Biochemist: The target is a putative pre-16S rRNA nuclease from Bacteroidota, possibly just one domain of it: MSRILAIDYGTKRVGIAVTDPLQMIATPLASVHASEAVNFVIEYTKKEETECVVIGKPVQMDNTASESEKQIKVFIQTLRRQKPDLKIERYDERFTSVMAQQTLHTMGESKRMRKNKSVIDRTSAVIILQSYLLYRNNKIKHT

The starting binder is a 74-residue minibinder: SIIDDYYSAIYRILLPNDPKALKELKELAEEVEKEFKEIDNDDDDDDDDDDKKLEMLLNMRVVLKILIPDKENQ

Backbone model:
Amino acid sequence: MSRILAIDYGTKRVGIAVTDPLQMIATPLASVHASEAVNFVIEYTKKEETECVVIGKPVQMDNTASESEKQIKVFIQTLRRQKPDLKIERYDERFTSVMAQQTLHTMGESKRMRKNKSVIDRTSAVIILQSYLLYRNNKIKHT
Amino acid sequence: SIIDDYYSAIYRILLPNDPKALKELKELAEEVEKEFKEIDNDDDDDDDDDDKKLEMLLNMRVVLKILIPDKENQ
Repeated sequence: MSRILAIDYGTKRVGIAVTDPLQMIATPLASVHASEAVNFVIEYTKKEETECVVIGKPVQMDNTASESEKQIKVFIQTLRRQKPDLKIERYDERFTSVMAQQTLHTMGESKRMRKNKSVIDRTSAVIILQSYLLYRNNKIKHT
Repeated sequence: SIIDDYYSAIYRILLPNDPKALKELKELAEEVEKEFKEIDNDDDDDDDDDDKKLEMLLNMRVVLKILIPDKENQ
């Protein structure tokens, strides 16, 4: 059928995850520089049917969230201009699994994982996407 | 492959709302945790296959944490 992409948009690096065509399981897809994120998404949607792109809302109270949000707004605006039929949704990262985030944070302290920061980027996007799938699935069942 | 077996098991578990599925997910999570720790404790920096397996296992760990409610109230 069609896949769902999730974006963990950082100011410098962007983590990307994707579902299977049945939209059941999130898997890591890519880690790209923020300047390449639009092109990556556009090129991916040419190759694979994509229902929507889910973009995380960062968990920040005071500071860095406003800078990321400025870049995310431009990213969304650009995607809408180039692919006006592509659905774009936001998902609040406060509603992701605390245990999954804790697992990822602990791995960021590993010497082995610190050498490969792109793994951390991709896995962060996986957490967003799998949590979104559970939320969306639960919502549909109740209607 | 091991990857295919993982996705196949999760698909079977996710589709039915079945109490047996939760037990199977918990058993899978224990296997994944064990295998991750074995590779992470092996300090072989020059094996790219281990790095790919670690990412696969990390992805499995976080997905299983999302799918398995660990602190279920009774």

Where do they meet?

Structural biologist: The binder's first helix rests on a target loop at Met24 and Ile25. Its third helix lies along the target's helices, from Met99 to Gln130, while acidic binder residues pair with target Arg112, Lys115 and Arg122. All structures and effects here are computed predictions, not measurements. Replacements are always in the binder, and each variant is compared with the reference, the best design so far.

Biochemist: Take Phe36 to Leu, Asp47 to Ala and Leu58 to Arg. Leu58 packs against target Met107 and Thr123, Asp47 grazes Arg112, and Phe36 has no steady partner. Is binding preserved, improved or reduced?

Structural biologist: Greatly reduced, in the prediction, with no reliable binding pose. A charge on that largely nonpolar patch is a plausible cause, though any of the three could contribute.

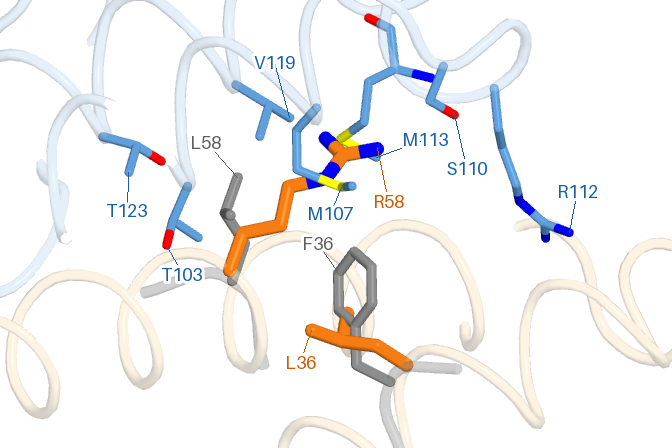
Leu58 to Arg and Phe36 to Leu, overlaid on the reference near target Met107 and Thr123, with old side chains gray, new ones orange and target residues blue. Here and below, any dashes link polar atoms that lie close in one sampled model; a bond that most other predictions lack is treated as absent in the text.

Biochemist: Consider Tyr11 to His, Leu54 to Pro and Ile66 to Leu. On the target, Tyr11 hydrogen-bonds to Asp20 and covers Met24 and Ile25, Leu54 meets Arg112 and Met113, and Ile66 meets Ala100, Ile127 and Gln130. Would this bind less well?

Structural biologist: Yes, less well, as modelled. His11 keeps only Met24, Pro54 scarcely reaches Met113, and Leu66 trades Ile127 for Ser97. Proline probably also disturbs the third helix.

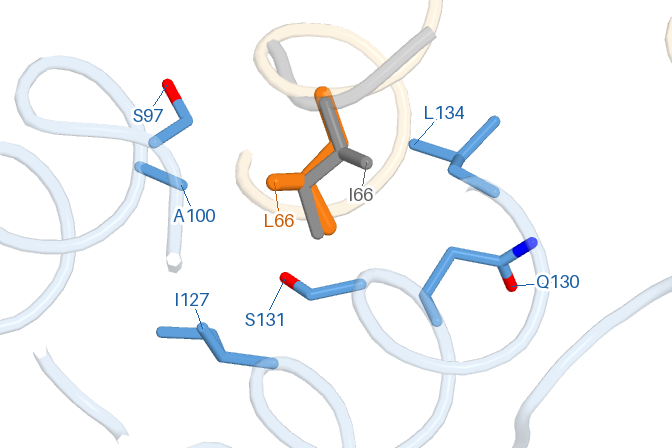
Ile66 to Leu near target Ser97, Ala100, Ile127 and Gln130.

Biochemist: With Leu54 to Val, beside target Arg112 and Met113, and Arg61 to Glu, against target Thr103, is the complex more or less stable?

Structural biologist: Less stable, by prediction. Both keep their partners and Glu61 adds target Met107, so contacts don't explain it. Valine's weaker preference for helices might matter.

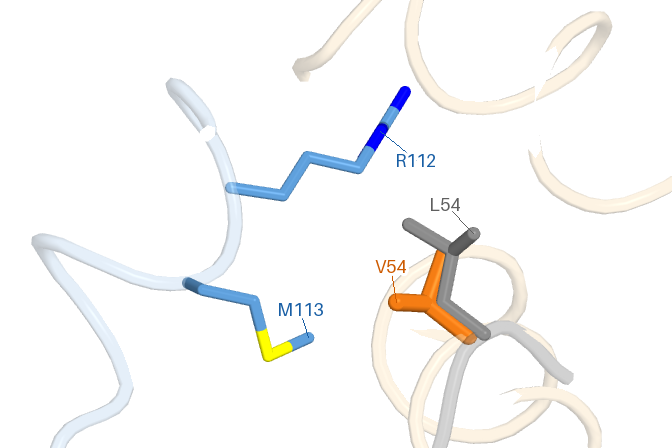
Leu54 to Val beside target Arg112 and Met113.

Biochemist: Tyr7 rests on target Ile25, and Asn59 on Pro28. Would Tyr7 to Phe with Asn59 to Lys help or hurt?

Structural biologist: It is expected to hurt. Both contacts persist, leaving the cause unclear, though a long, charged lysine may fit poorly beside Pro28.

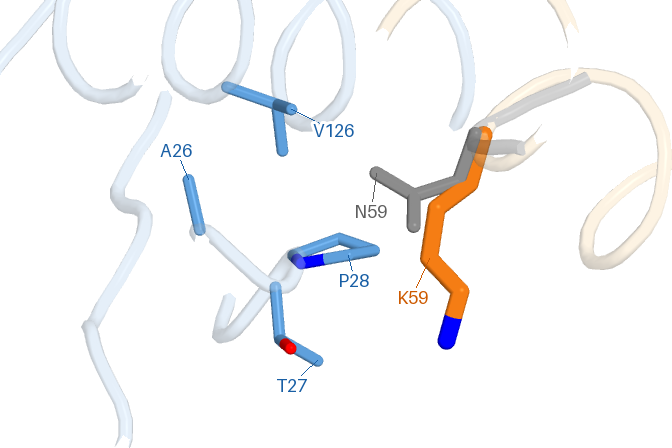
Asn59 to Lys near target Pro28 and Val126.

Biochemist: Is Asp45 to Trp with Ile66 to Phe bad news? Asp45 forms a salt bridge with target Lys115, and Ile66 sits among Ala100, Ile127 and Gln130.

Structural biologist: No, the predicted effect is about neutral, so the reference stays. Trp45 gives up the bridge and makes a backbone hydrogen bond with target Arg112. Phe66 meets Met99, Ile127, Gln130 and Ser131. Losses elsewhere, including binder Asp51's salt bridge, may offset the gains.

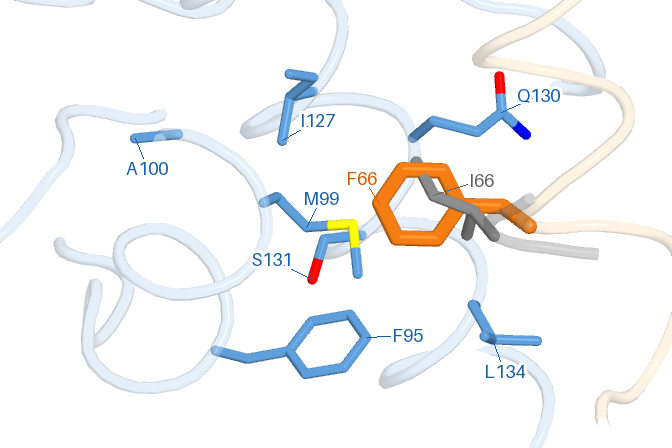
Ile66 to Phe among target Met99, Ile127, Gln130 and Ser131.

Biochemist: How does binding respond to Leu15 to Val, Leu58 to Asn and Ile66 to Ser? The old residues cover target Met24, the Met107 patch and the Ile127 patch, respectively.

Structural biologist: Predicted binding drops steeply, and no convincing complex forms. Making two hydrophobic contacts on the third helix polar probably removes too much packing.

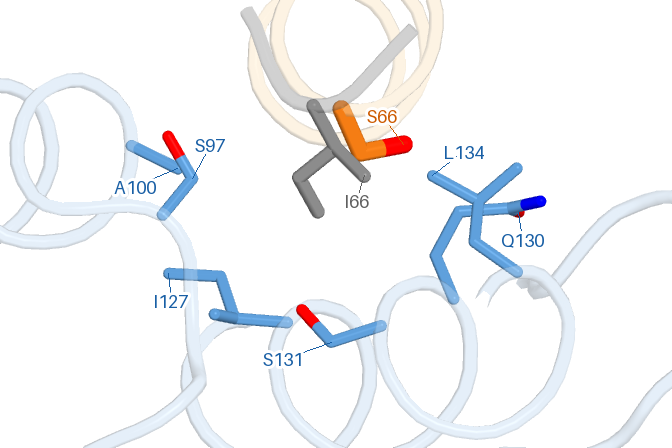
Ile66 to Ser, overlaid on the reference near target Ala100, Ile127 and Gln130.

Biochemist: Would Arg61 to Trp, at target Thr103, with Ile66 to Tyr, at that Ile127 patch, bind less well?

Structural biologist: Yes, the prediction is weaker. Yet Trp61 adds target Met107 and Tyr66 hydrogen-bonds to the Ser97 backbone, while binder Lys65 loses Met99. The contacts offer no clear explanation, and more of them need not mean a better fit.

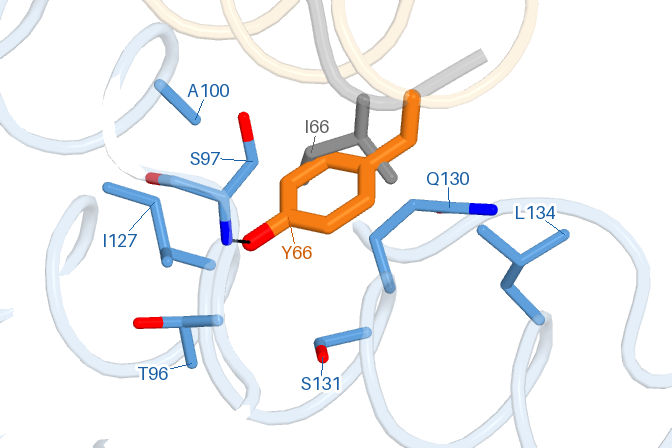
Ile66 to Tyr near target Ser97, Ala100 and Ile127.

Biochemist: Asp40, in the second helix, only brushes target Ser110 and Arg112. Glu55 lies on target Val119 and pairs with Arg122. Is the complex more or less stable with Asp40 to Phe and Glu55 to Ala?

Structural biologist: More stable, as computed, and this becomes the reference. Phe40 packs against Met107, Ser110 and Arg112, with a backbone hydrogen bond to Arg112. Ala55 keeps Val119 without the salt bridge. The ring probably pays by covering methionine and the arginine's long side chain, though neither replacement appears alone.

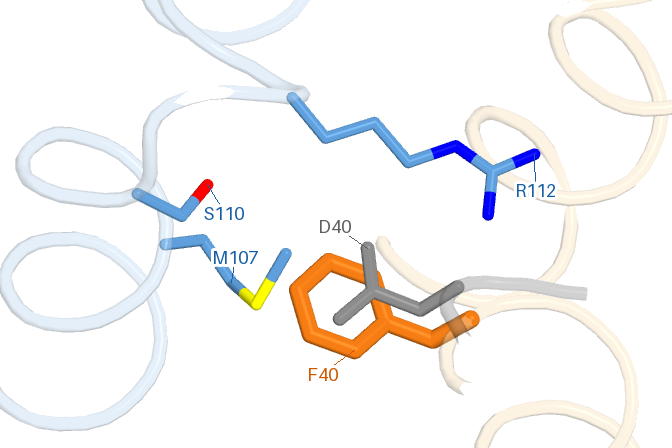
Asp40 to Phe beside target Met107, Ser110 and Arg112.

Biochemist: Phe36 now touches target Met107, and Val63 touches Gln130. Do Phe36 to Met and Val63 to Phe help or hurt?

Structural biologist: They are predicted to hurt badly, leaving no dependable pose. Position 63 may lack room for a ring, or the binder may need Phe36 to support its own fold.

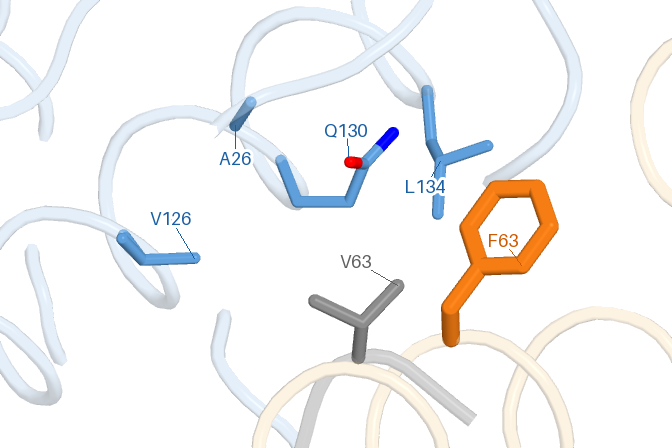
Val63 to Phe near target Val126, Gln130 and Leu134.

Biochemist: What about Leu14 to Val, Phe40 to Ile and Asp51 to Ala? Leu14 covers target Met24, Phe40 spans Met107 to Arg112, and Asp51 pairs with Arg112. Bad news?

Structural biologist: Yes, modelled binding suffers greatly. Val14 keeps Met24, but Ile40 holds only Ser110 and Ala51 has no steady partner. Releasing Arg112 from two sides is the likely cost.

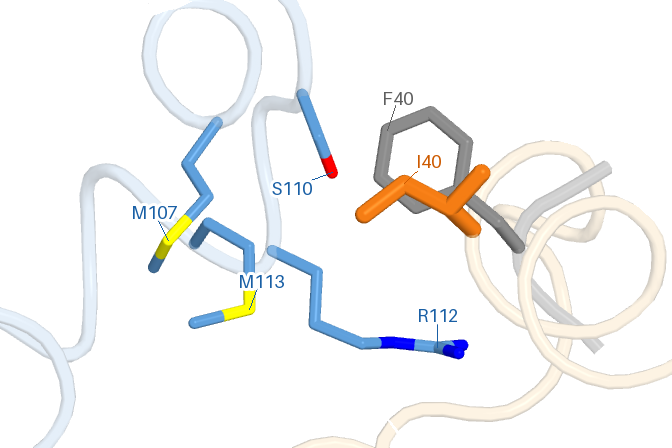
Phe40 to Ile near target Met107, Ser110 and Arg112.

Biochemist: Asp50 grazes target Arg112, Leu58 touches Met107, and Asn59 touches Pro28. Do Asp50 to Gln, Leu58 to Ala and Asn59 to Ser preserve, improve or reduce binding?

Structural biologist: They roughly preserve it in the prediction, and the reference stands. Gln50 has no stable contact, Ala58 keeps Met107, and Ser59 keeps Pro28 and adds Val126. Position 58 may need nonpolar character more than bulk.

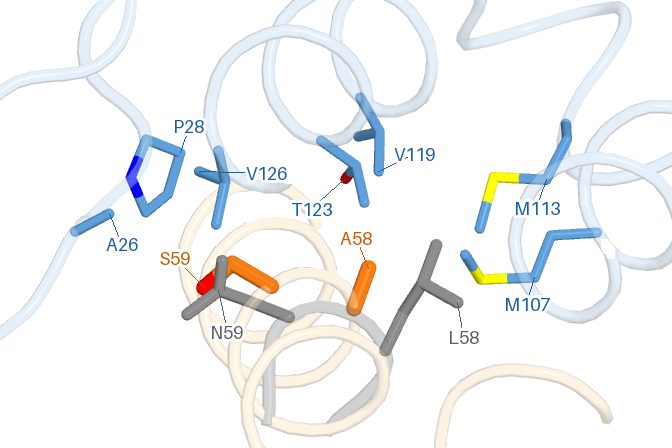
Leu58 to Ala and Asn59 to Ser near target Pro28, Met107 and Val126.

Biochemist: Would Leu54 to Ile, Asn59 to Ser and Leu67 to Lys bind less well? The originals meet target Arg112, Pro28 and, marginally, Gln130.

Structural biologist: Yes, far less well by prediction, with no trustworthy pose. Ser59 was tolerated in the previous variant, so suspicion falls on a beta-branched residue at 54 or a charge at 67.

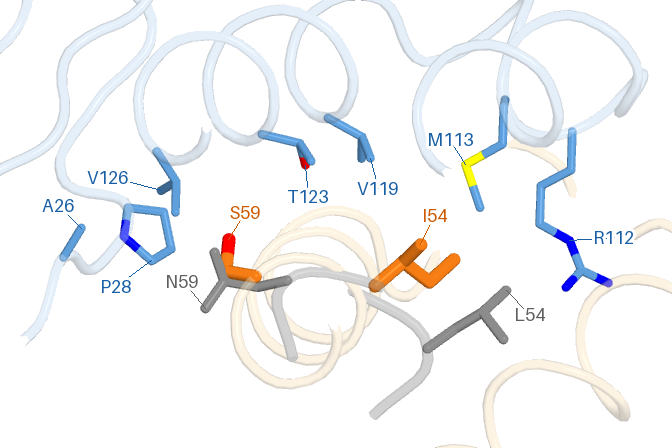
Asn59 to Ser and Leu54 to Ile near target Pro28, Arg112 and Met113.

Biochemist: Two loop positions: Asn17 to Tyr and Asp42 to Tyr. Asn17 has no steady partner, and Asp42 skims target Arg112. More or less stable?

Structural biologist: The modelled complex is less stable. Neither ring settles on the target, and binder Phe40 loses its backbone hydrogen bond to Arg112, perhaps because the adjoining loop shifts.

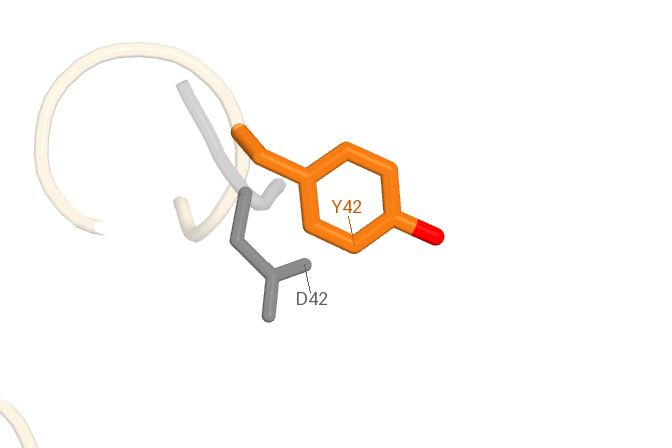
Asp42 to Tyr, with no target residue close enough to draw.

Biochemist: Asp51 pairs with target Arg112, Leu67 hardly reaches Gln130, and Pro69 has no steady contact. Would Asp51 to Trp, Leu67 to Phe and Pro69 to Glu help or hurt?

Structural biologist: They help, in the prediction, and all three enter the reference. Trp51 spreads over target Arg112, Met113, Asn116 and Val119, while binder Asp46 takes up a salt bridge to Arg112. Phe67 covers Gln130 and Leu134. Glu69 hydrogen-bonds to Ser97 and the backbone of Val98 and Met99, plausibly capping the start of that target helix, where a negative charge is welcome. The credit can't be divided.

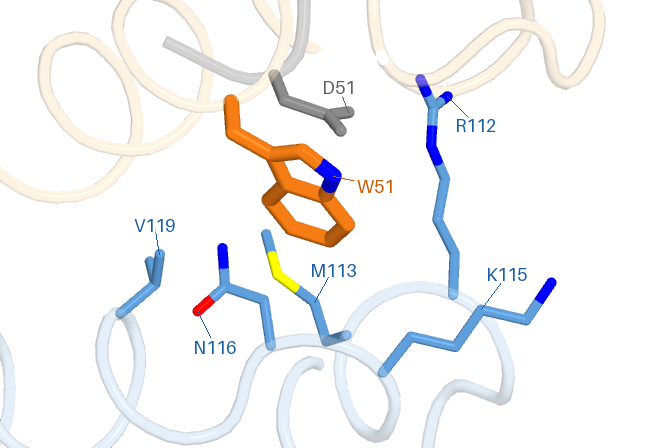
Asp51 to Trp among target Arg112, Met113, Asn116 and Val119.

Biochemist: Is it bad news to make Pro16 to Ala, Asp43 to Glu and Arg61 to Ile? Pro16 has no steady partner, Asp43 brushes target Arg112, and Arg61 now just grazes Thr103 and Met107.

Structural biologist: Yes, predicted binding falls sharply. Their own contacts hardly change, but binder Phe36 loses target Met113, Ile39 its backbone bond to Arg112, and Trp51 loses Val119. The effect seems indirect.

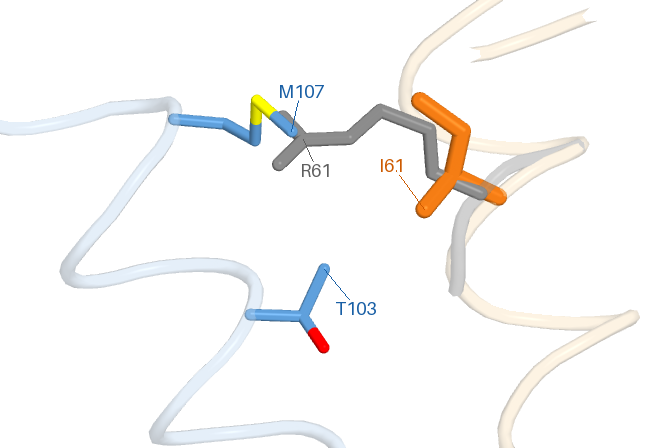
Arg61 to Ile near target Thr103 and Met107.

Biochemist: What happens to binding with Leu14 to Val, Asn41 to Gly and Lys52 to Glu? Leu14 covers target Met24, Asn41 skims Arg112, and Lys52 has no regular partner.

Structural biologist: It is predicted to weaken. Val14 keeps Met24 and Glu52 gains a salt bridge to target Arg122, but Gly41 loses touch, and binder Phe36, Asp46 and Trp51 each lose a contact. Glycine may loosen the second helix's end.

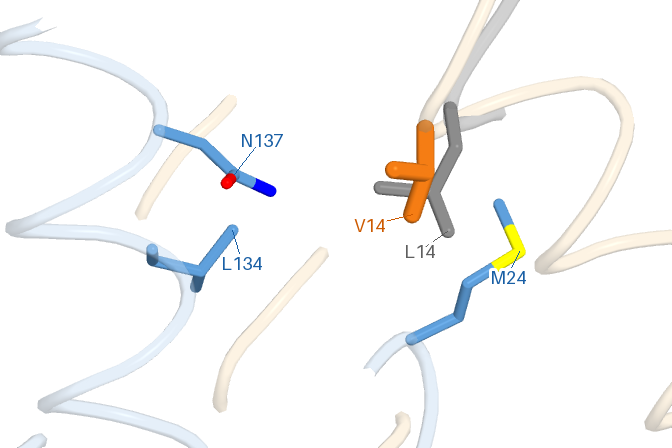
Leu14 to Val beside target Met24.

Biochemist: Asp42 and Asp43 both just brush target Arg112. Would Asp42 to Asn with Asp43 to Glu bind less well?

Structural biologist: No, about as well, as computed, and the reference is unchanged. Both still only brush Arg112, so these loop positions seem to accept similar polar residues.

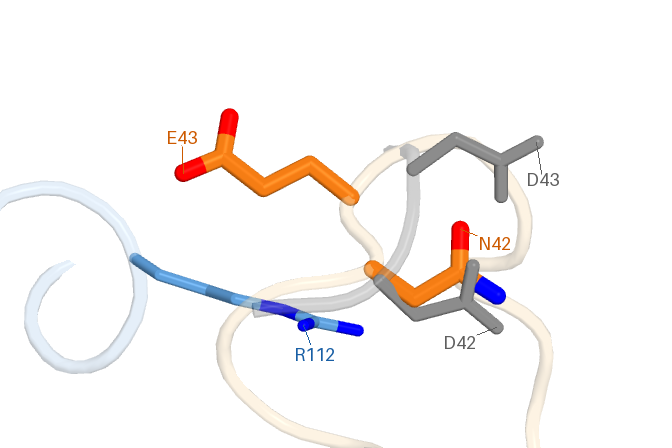
Asp42 to Asn and Asp43 to Glu near target Arg112.

Biochemist: Leu14 covers target Met24, Leu58 now rests on Thr123, and Asp70 touches Leu134 and hydrogen-bonds to Asn138. More or less stable with Leu14 to Met, Leu58 to Ser and Asp70 to Glu?

Structural biologist: Much less stable, by prediction, without a credible pose. Every polar or charged residue at 58 has accompanied such a collapse, which implicates serine, though never in isolation.

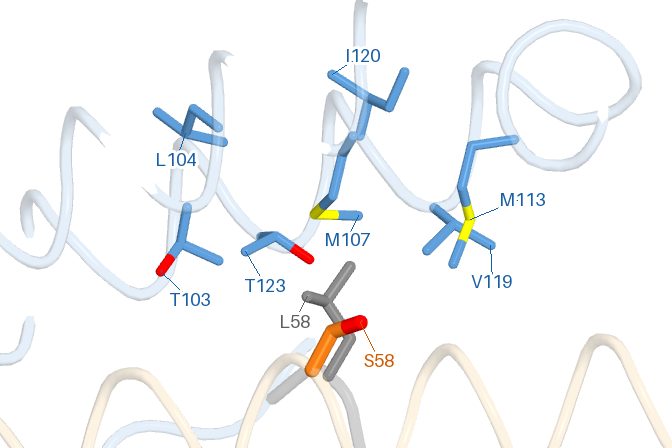
Leu58 to Ser near target Met107, Val119 and Thr123.

Biochemist: Would Phe40 to Tyr, Glu69 to Met and Asp70 to Leu help or hurt? Phe40 lies against target Met107, Arg112 and Met113, Glu69 bonds to Ser97 and the neighbouring backbone, and Asp70 to Asn138.

Structural biologist: They are expected to hurt severely, and no well-defined complex emerges. Methionine and leucine cannot replace the carboxylates' hydrogen bonds, and tyrosine's hydroxyl may also sit badly among the methionines.

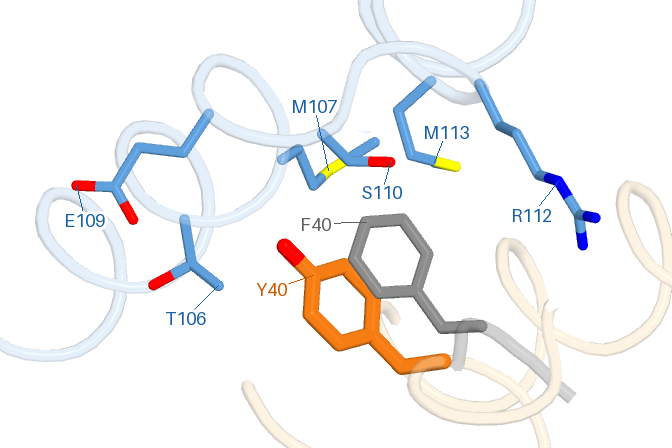
Phe40 to Tyr near target Met107, Arg112 and Met113.

Biochemist: Which design comes out best?

Structural biologist: The one carrying Asp40 to Phe, Asp51 to Trp, Glu55 to Ala, Leu67 to Phe and Pro69 to Glu. It is predicted to bind far better than the start, with a confidently modelled interface: SIIDDYYSAIYRILLPNDPKALKELKELAEEVEKEFKEIFNDDDDDDDDDWKKLAMLLNMRVVLKIFIEDKENQ

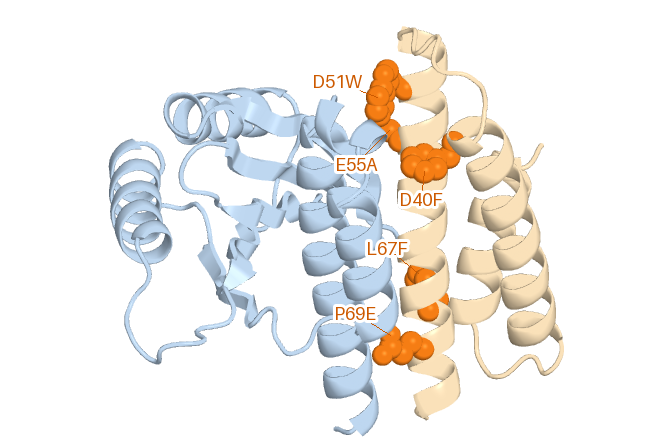
The final complex, with the target pale blue, the binder pale orange and side chains that differ from the start as orange spheres.

Biochemist: So what does this target want?

Structural biologist: The predictions favor aromatic side chains at binder positions 36, 40 and 51, around target Met107, Arg112 and Met113, with Asp46 supplying a countercharge. Along the third helix they favor leucine at 54, a nonpolar residue at 58, Val62 and Val63, isoleucine or perhaps phenylalanine at 66, and Phe67 toward target Leu134. That helix ends with Glu69 and Asp70 hydrogen-bonding to the target's Ser97 region and Asn138. On the first helix, Tyr7, Ile10, Tyr11 and Leu14 cover target Met24 and Ile25.

They disfavor polar residues at 58, proline or beta-branching at 54, replacing Arg61, stripping the acids from 69 and 70, and adding rings that find no partner. Since replacements always came in groups, each single-position preference remains an inference.